Biochemist: The target is a nucleotidyltransferase family protein from Pseudomonadota, possibly a single domain of it: MTPDEFITAALRNPINAAILHVIRRIDLPDAWLVSGCLVQTVWNVRTGRPVDHGILDYDVFYSDPDTTWEAEDAVIKRVAAQLTGVDAKVEVRNQARVHLWYPAKHGRPYPALTCSTDGIDRFLTANTQVGLRLVLDGYELYAPKGLSDIEKMIVRPNYTANFTAANYAAKAARWKALWPEITVIAPDE

The starting design is a 67-residue minibinder: RYRISFSIFFDAVREFLSEFSDSDRREFRRLAGDVDDDDDDEEFYFRLAFAYYSFYNYWRRRRRRRR

Here is the predicted structure of the unmutated complex.
């Protein structure tokens, strides 16, 4: 699967396309549409399913040094205002702010991230380490693990300090129920 | 990282619409207006993306209500 084949398939979902233009138009800093909504759309296209099959959320990462709760909440509301009339859950997260809430919620330290691609590098599975954004003359795709796992429908652990086998198993089980074609790689013991 | 031209967006929209009737395709074209307009590339693709989004939301709501 080439990058242009991946992006063409991901854009078959009009919600993905709209979000890309919204985050560009409001000039959200270091903003990317990320992870599941891209991959699951590509799987849907390649397996002949509705483009929105099994997609619960659309995830946007951005990176802004204003790490206040109020600034992030305002961004969330600005994005939602541009997407009225659709019952889609668009989740927007300032990657520069994650270290401020993650330890209290998860009991583990988390570094202060300096860019949104640092957040993409920390996704639980290798096949979800993708981000897409508009740039001046087209699309930019970030795929640090390549596209081979996505093409082959392989779910594989991404071992970071935040990886847990329990979270991996839960996510893999949910995905297997929706896309029985996936191959789930067992984590190391 | 990979950089890919805006032109692939036309391919995606065409592939999406390939499953729709001629009357639905005409409705999409009405929402999109004249796609041959020489507007600024960014504004042109924004308008196309929102026509595409608007058409899909209309169609998705009717499809789900029939089930």
């Amino acid at each position: 699967m080439t990058p242009d084949e991946f992006i063409t398939a991901a854009l078959r979902n009009p919600i993905n396309a709209a979000i890309l233009h919204v985050i560009r138009r409001i000039d959200l800093p270091d903003a990317w549409l990320v992870s599941g909504c891209l991959v699951q759309t590509v799987w849907n296209v390649r397996t002949g399913r509705p483009v929105d099959h099994g997609i619960l959320d659309y995830d946007v990462f951005y990176s802004d040094p204003d790490t206040t709760w109020e600034a992030e909440d305002a961004v969330i509301k600005r994005v939602a205002a541009q997407l009225t009339g659709v019952d889609a859950k668009v989740e927007v997260r300032n990657q520069a702010r994650v270290h401020l809430w993650y330890p209290a919620k998860h009991g583990r330290p988390y570094p202060a991230l300096t860019c949104s691609t640092d957040g993409i590098d920390r996704f639980l599975t290798a096949n979800t380490q993708v981000g897409l954004r508009l740039v001046l003359d087209g699309y930019e795709l970030y795929a640090p693990k390549g596209l081979s796992d996505i093409e082959k429908m392989i779910v594989r652990p991404n071992y970071t300090a935040n990886f847990t086998a329990a979270n991996y198993a839960a996510k893999a089980a949910r995905w297997k129920a929706l896309w029985p074609e996936i191959t789930v790689i067992a984590p190391d013991e | 990282r990979y950089r890919i031209s805006f032109s692939i967006f036309f391919d995606a929209v065409r592939e999406f619409l390939s499953e729709f009737s001629d009357s639905d395709r005409r409705e999409f074209r009405r929402l999109a207006g004249d796609v041959d307009d020489d507007d600024d590339d960014e504004e042109f693709y924004f308008r196309l993306a929102f026509a595409y989004y608007s058409f899909y939301n209309y169609w998705r709501r009717r499809r789900r209500r029939r089930r």

Where do they meet?

Structural biologist: The binder's short strand pairs with the target's strand around Tyr139 and Leu141, while its first and third helices cover the target's helical surface from Pro3 to Arg25 and nearby loops. Every structure and every effect on binding here is computed, not measured.

Biochemist: What happens if we change the binder's tyrosine 2 to histidine and glutamate 43 to alanine?

Structural biologist: That candidate comes out behind in the prediction. His2 keeps the strand's backbone hydrogen bond to target Leu141 but stops packing against it, and Ala43, on the third helix, loses a salt bridge to target Arg25. Either loss could contribute. The starting design remains the incumbent, our best so far.

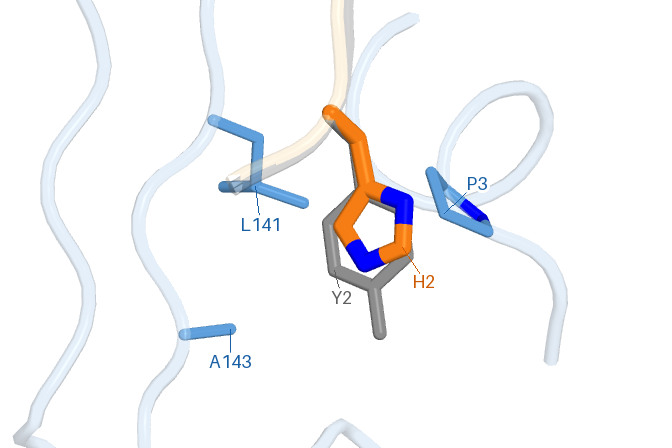
Tyrosine 2 to histidine, with the old side chain gray, the new one orange, and target Pro3, Leu141 and Ala143 blue. Here and below, any dashes link polar atoms that lie close in one sampled model; some don't hold up in repeat predictions, and the text doesn't count them.

Biochemist: And phenylalanine 9 to histidine with glutamate 19 to histidine, in the first helix?

Structural biologist: The pair is predicted to be severely damaging. Phe9 lay against target Leu11, Ala17 and Tyr139, and Glu19 paired with target Arg12. Polar histidine may suit that greasy patch poorly, but the candidate cannot be placed reliably, so its new contacts are unknown.

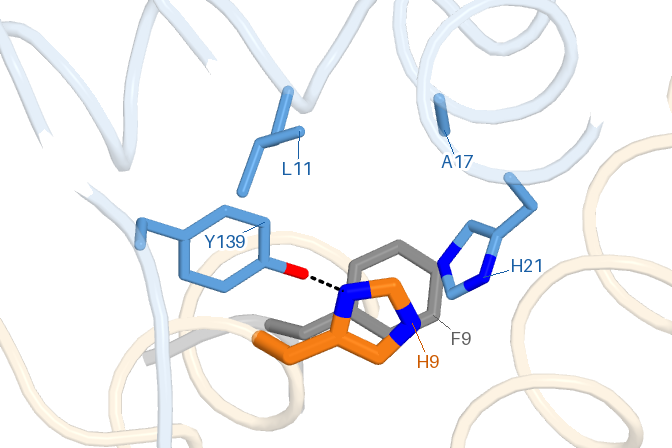
Phenylalanine 9 to histidine, beside target Leu11, Ala17, His21 and Tyr139.

Biochemist: What about tyrosine 52 to tryptophan, in the third helix?

Structural biologist: It is predicted to destabilize the complex greatly. Tyr52 hydrogen bonds to the backbone of target Leu11 and Arg12. Tryptophan still packs there but loses those bonds, and binder Phe9 loses contact with target Leu11 and Ala17. The spot seems to need tyrosine's hydroxyl, its slimmer ring, or both.

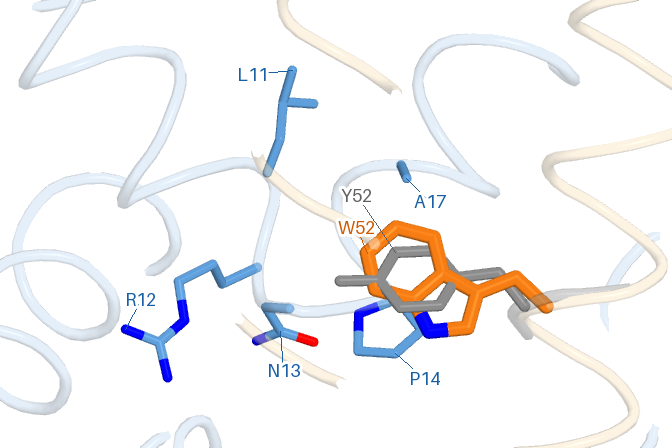
Tyrosine 52 to tryptophan, near target Leu11, Arg12, Pro14 and Ala17.

Biochemist: Alanine 12 to lysine, together with glutamate 42 to aspartate?

Structural biologist: This comes out far behind in the prediction, with no trustworthy bound arrangement. Ala12 sat against target Thr8 and Leu11, and Glu42 bridged to target Arg24. Lysine might be repelled by the target's nearby Arg12, and aspartate has less reach, but their effects cannot be separated.

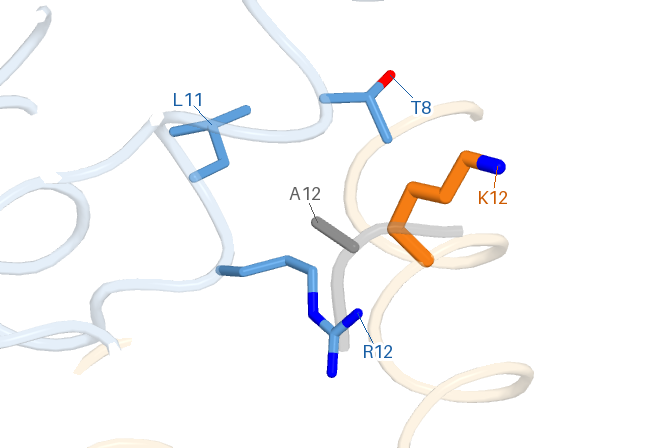
Alanine 12 to lysine, with target Thr8, Leu11 and Arg12.

Biochemist: How do arginine 3 to isoleucine and phenylalanine 46 to threonine fare?

Structural biologist: They are predicted to be tolerated, without displacing the incumbent. Ile3 still rests on target Val135 and Glu140 but gives up the salt bridge to Asp137. Thr46 loses the ring's contact with target Arg25 and gains a hydrogen bond to His21. Binder Glu43 also loses its salt bridge, suggesting that link is dispensable.

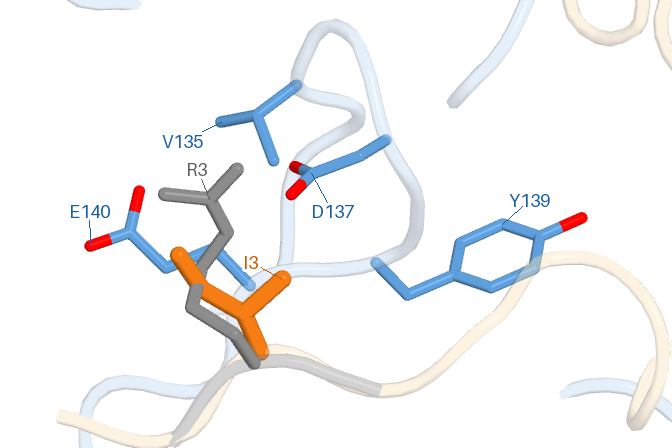
Arginine 3 to isoleucine, beside target Val135, Asp137 and Glu140.

Biochemist: And tyrosine 45 to glutamine with tyrosine 56 to aspartate?

Structural biologist: These third-helix substitutions are predicted to be very damaging. Position 45 only grazes target His21 either way. Tyr56 covered target Pro14, Ile15 and Val51 and hydrogen bonded to Asp52, whereas aspartate retains only Pro14. I suspect the lost ring, and perhaps an acid placed near another acid.

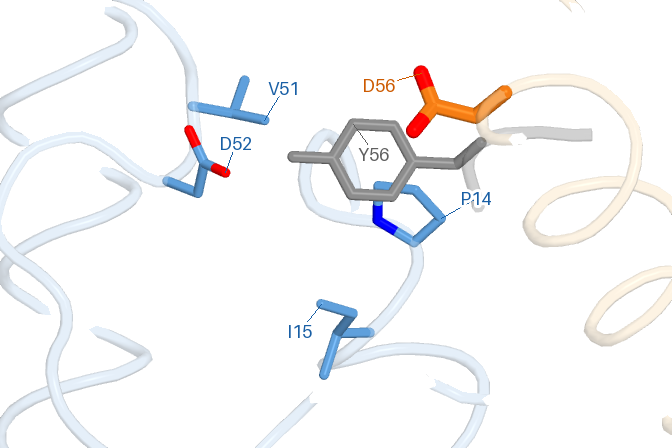
Tyrosine 56 to aspartate, with target Pro14, Ile15, Val51 and Asp52.

Biochemist: What of isoleucine 4 to tryptophan plus phenylalanine 46 to histidine?

Structural biologist: Together they are predicted to destabilize the complex. Trp4 keeps isoleucine's contacts with target Asp4, Ile7 and the Tyr139 backbone and adds Pro3, while His46 still meets target His21 and Arg25. Binder Glu15 loses its salt bridge to target Arg12, but the local contacts don't explain the result.

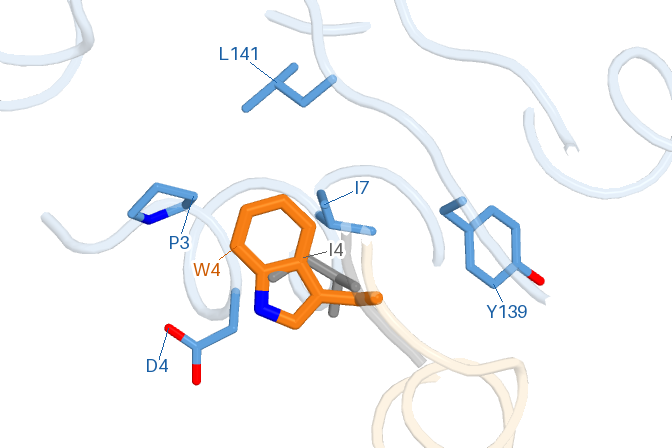
Isoleucine 4 to tryptophan, near target Pro3, Asp4, Ile7 and Tyr139.

Biochemist: Arginine 3 to histidine, alone?

Structural biologist: It comes out level in the prediction, so the incumbent stays. His3 touches target Glu140 but lets go of Val135 and Asp137, while binder Arg60 gains a salt bridge to target Asp52. Arginine appears optional at position 3.

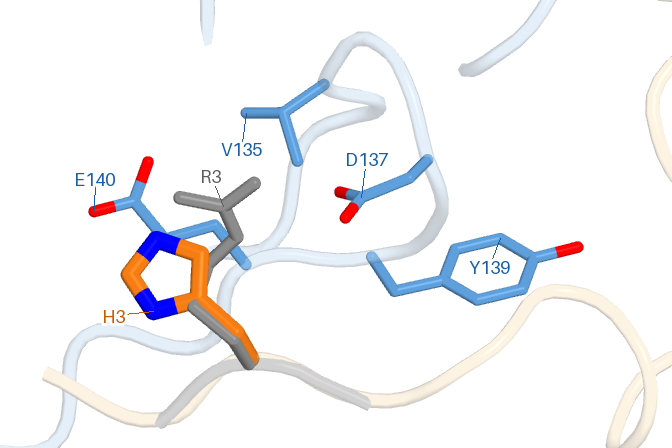
Arginine 3 to histidine, alongside target Val135, Asp137 and Glu140.

Biochemist: How about glutamate 42 to aspartate and glutamate 43 to tryptophan?

Structural biologist: That is predicted to be damaging. Asp42 keeps the salt bridge to target Arg24 but no longer packs along it, and Trp43 replaces the bridge to target Arg25 with a glancing touch. Binder Glu15's bridge to target Arg12 also goes. Long acidic side chains may suit these arginines better.

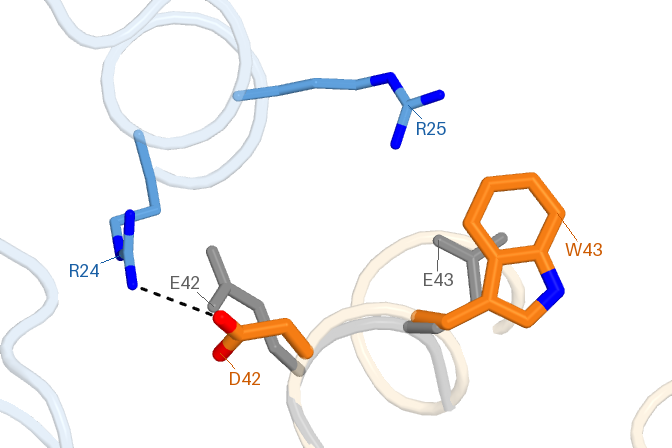
Glutamate 42 to aspartate and glutamate 43 to tryptophan, with target Arg24 and Arg25.

Biochemist: Serine 5 to histidine with arginine 64 to tyrosine?

Structural biologist: The pair is predicted to be neutral and isn't kept. Position 5, on the strand, only skims target Asp137 through Tyr139, and position 64 makes no lasting contact before or after. Binder Phe6 gains a backbone hydrogen bond to target Asp137, without evident benefit.

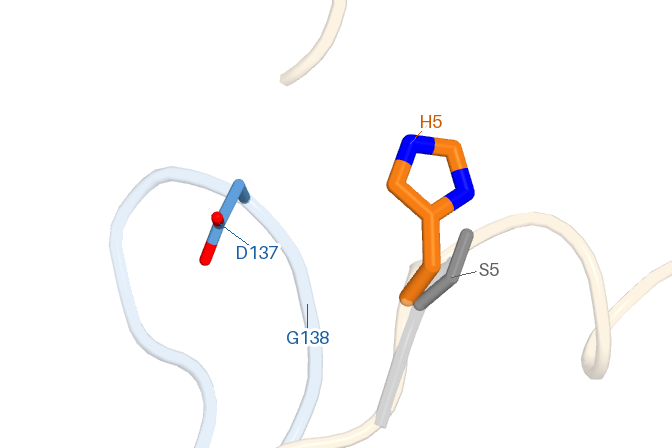
Serine 5 to histidine, beside target Asp137 and Gly138.

Biochemist: What does alanine 12 to isoleucine do?

Structural biologist: It is predicted to stabilize the complex, and this candidate becomes the incumbent. From the first helix, Ile12 keeps alanine's contacts with target Thr8 and Leu11 and also reaches Arg12. A larger, uncharged side chain probably fills this surface better. Elsewhere, binder Ile4 gains packing against target Tyr139 and binder Arg60 pairs with target Asp52, although neighbors on the first helix shed some packing.

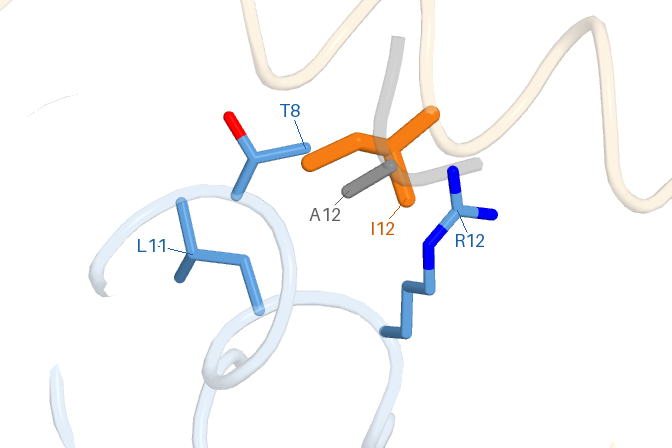
Alanine 12 to isoleucine, with target Thr8, Leu11 and Arg12.

Biochemist: On that background, tyrosine 2 to arginine?

Structural biologist: It is predicted to be tolerated, but isn't carried forward. Arg2 keeps contact with target Pro3 and the backbone bond to Leu141, exchanging packing against Leu141 for a salt bridge to target Asp4. That charge pair, which histidine lacked, may offset the lost ring.

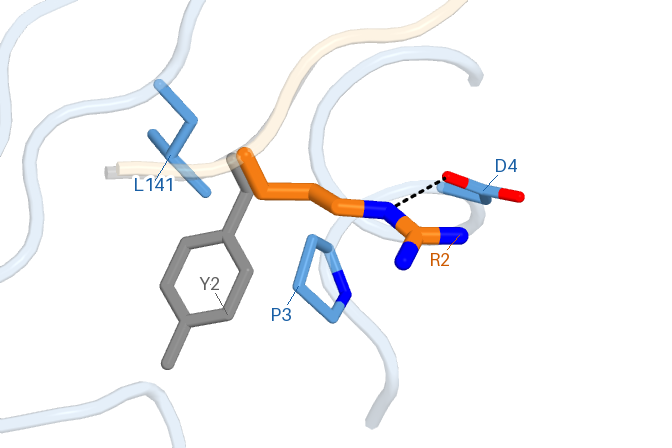
Tyrosine 2 to arginine, near target Pro3, Asp4 and Leu141.

Biochemist: And phenylalanine 46 to tyrosine with phenylalanine 50 to leucine?

Structural biologist: This candidate comes out ahead in the prediction, so both substitutions join Ile12 in the incumbent. Tyr46 preserves the ring's packing against target His21, Val22 and Arg25 and adds a hydrogen bond to Gln82. Position 50 stays peripheral, brushing target Ala18 and Val22 instead of Val22 and Gln82. The added hydroxyl is a plausible cause, though neither substitution appears alone.

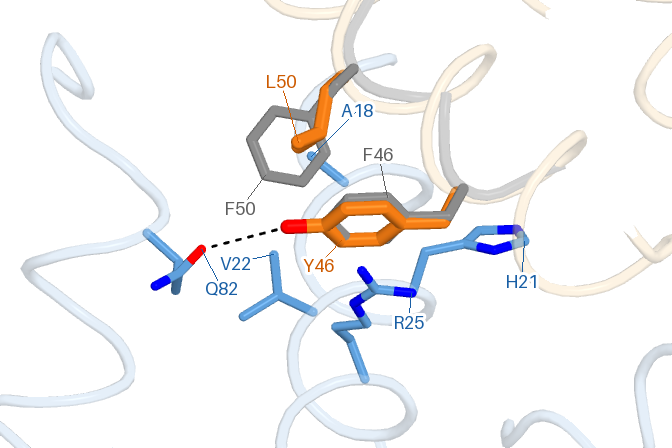
Phenylalanine 46 to tyrosine and phenylalanine 50 to leucine, among target Ala18, His21, Val22, Arg25 and Gln82.

Biochemist: What about arginine 3 to glutamate and leucine 50 to alanine?

Structural biologist: They are predicted to destabilize the complex. In the incumbent, Arg3 forms a salt bridge with target Glu140, and glutamate puts like charges together there. Ala50 loses leucine's light contacts. Since isoleucine and histidine are tolerated at position 3, repulsion seems likelier than a need for arginine, but the smaller residue at 50 may matter too.

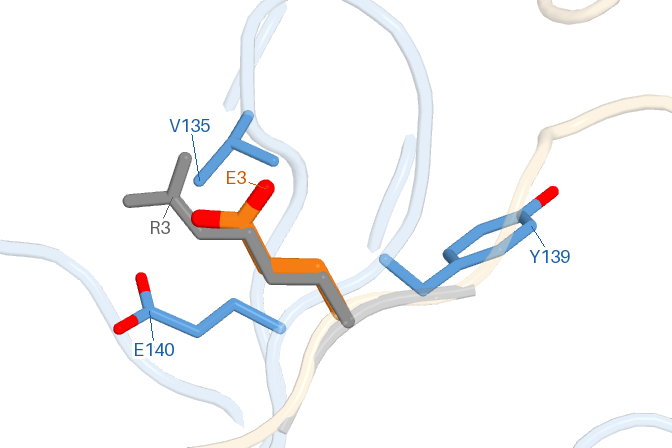
Arginine 3 to glutamate, beside target Val135, Tyr139 and Glu140.

Biochemist: Serine 5 to tyrosine?

Structural biologist: That comes out about even in the prediction, and serine stays. The ring settles against target Asp137, which serine hardly reached, but extra contact at this edge seems to add little.

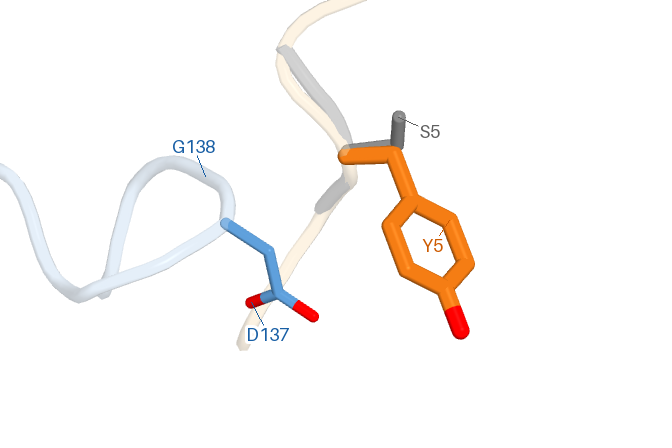
Serine 5 to tyrosine, next to target Asp137 and Gly138.

Biochemist: And tyrosine 53 to tryptophan, in the third helix?

Structural biologist: It is predicted to be tolerated, leaving the incumbent in place. Tyr53 hydrogen bonds to the target's loop backbone at Leu83, Thr84 and Val86. Tryptophan loses those bonds and the Leu83 packing, but stays against target Ile15, Ala18 and Val86 and adds Pro14 and Gly85. Broader packing may compensate.

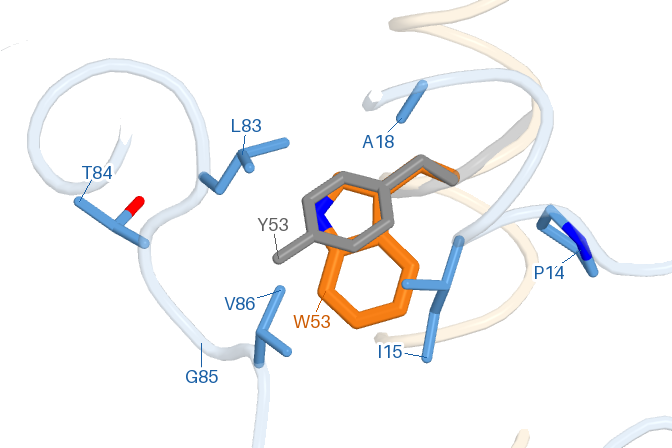
Tyrosine 53 to tryptophan, with target Pro14, Ile15, Ala18 and Leu83 through Val86.

Biochemist: Which design is best overall?

Structural biologist: The one combining alanine 12 to isoleucine, phenylalanine 46 to tyrosine and phenylalanine 50 to leucine. It comes out far ahead of the start in the prediction, with a confidently modelled interface: RYRISFSIFFDIVREFLSEFSDSDRREFRRLAGDVDDDDDDEEFYYRLALAYYSFYNYWRRRRRRRR

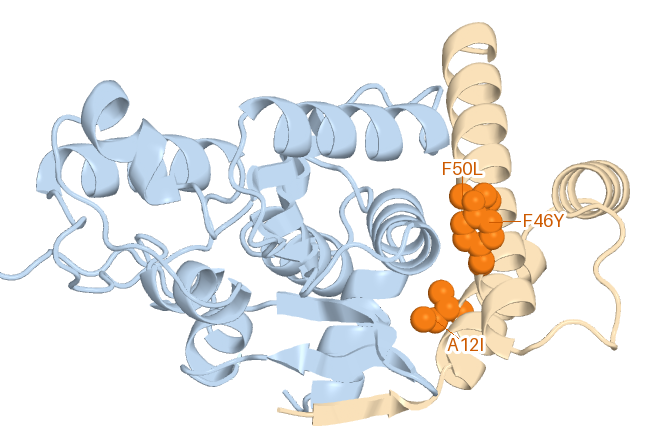
The whole final complex, with the target pale blue, the binder pale orange, and the substituted Ile12, Tyr46 and Leu50 as orange spheres.

Biochemist: So what does this target want from a binder?

Structural biologist: The predictions favor a strand paired through binder positions 2 and 4, followed by hydrophobic Phe6, Phe9 and Ile12 covering the target around Tyr139 and Leu11. On the third helix, they favor tyrosines that both pack and hydrogen bond at 52, probably 56, and 46, the last accompanied by Leu50. Position 53 accepts tyrosine or tryptophan, and glutamates at 42 and 43 suit the target's arginines. Positions 3 and 5 allow some variety.

They argue most directly against tryptophan at 52. From paired substitutions only, they also caution against histidine at 9, lysine at 12, and acids at 3 or 56, where the target is already negatively charged.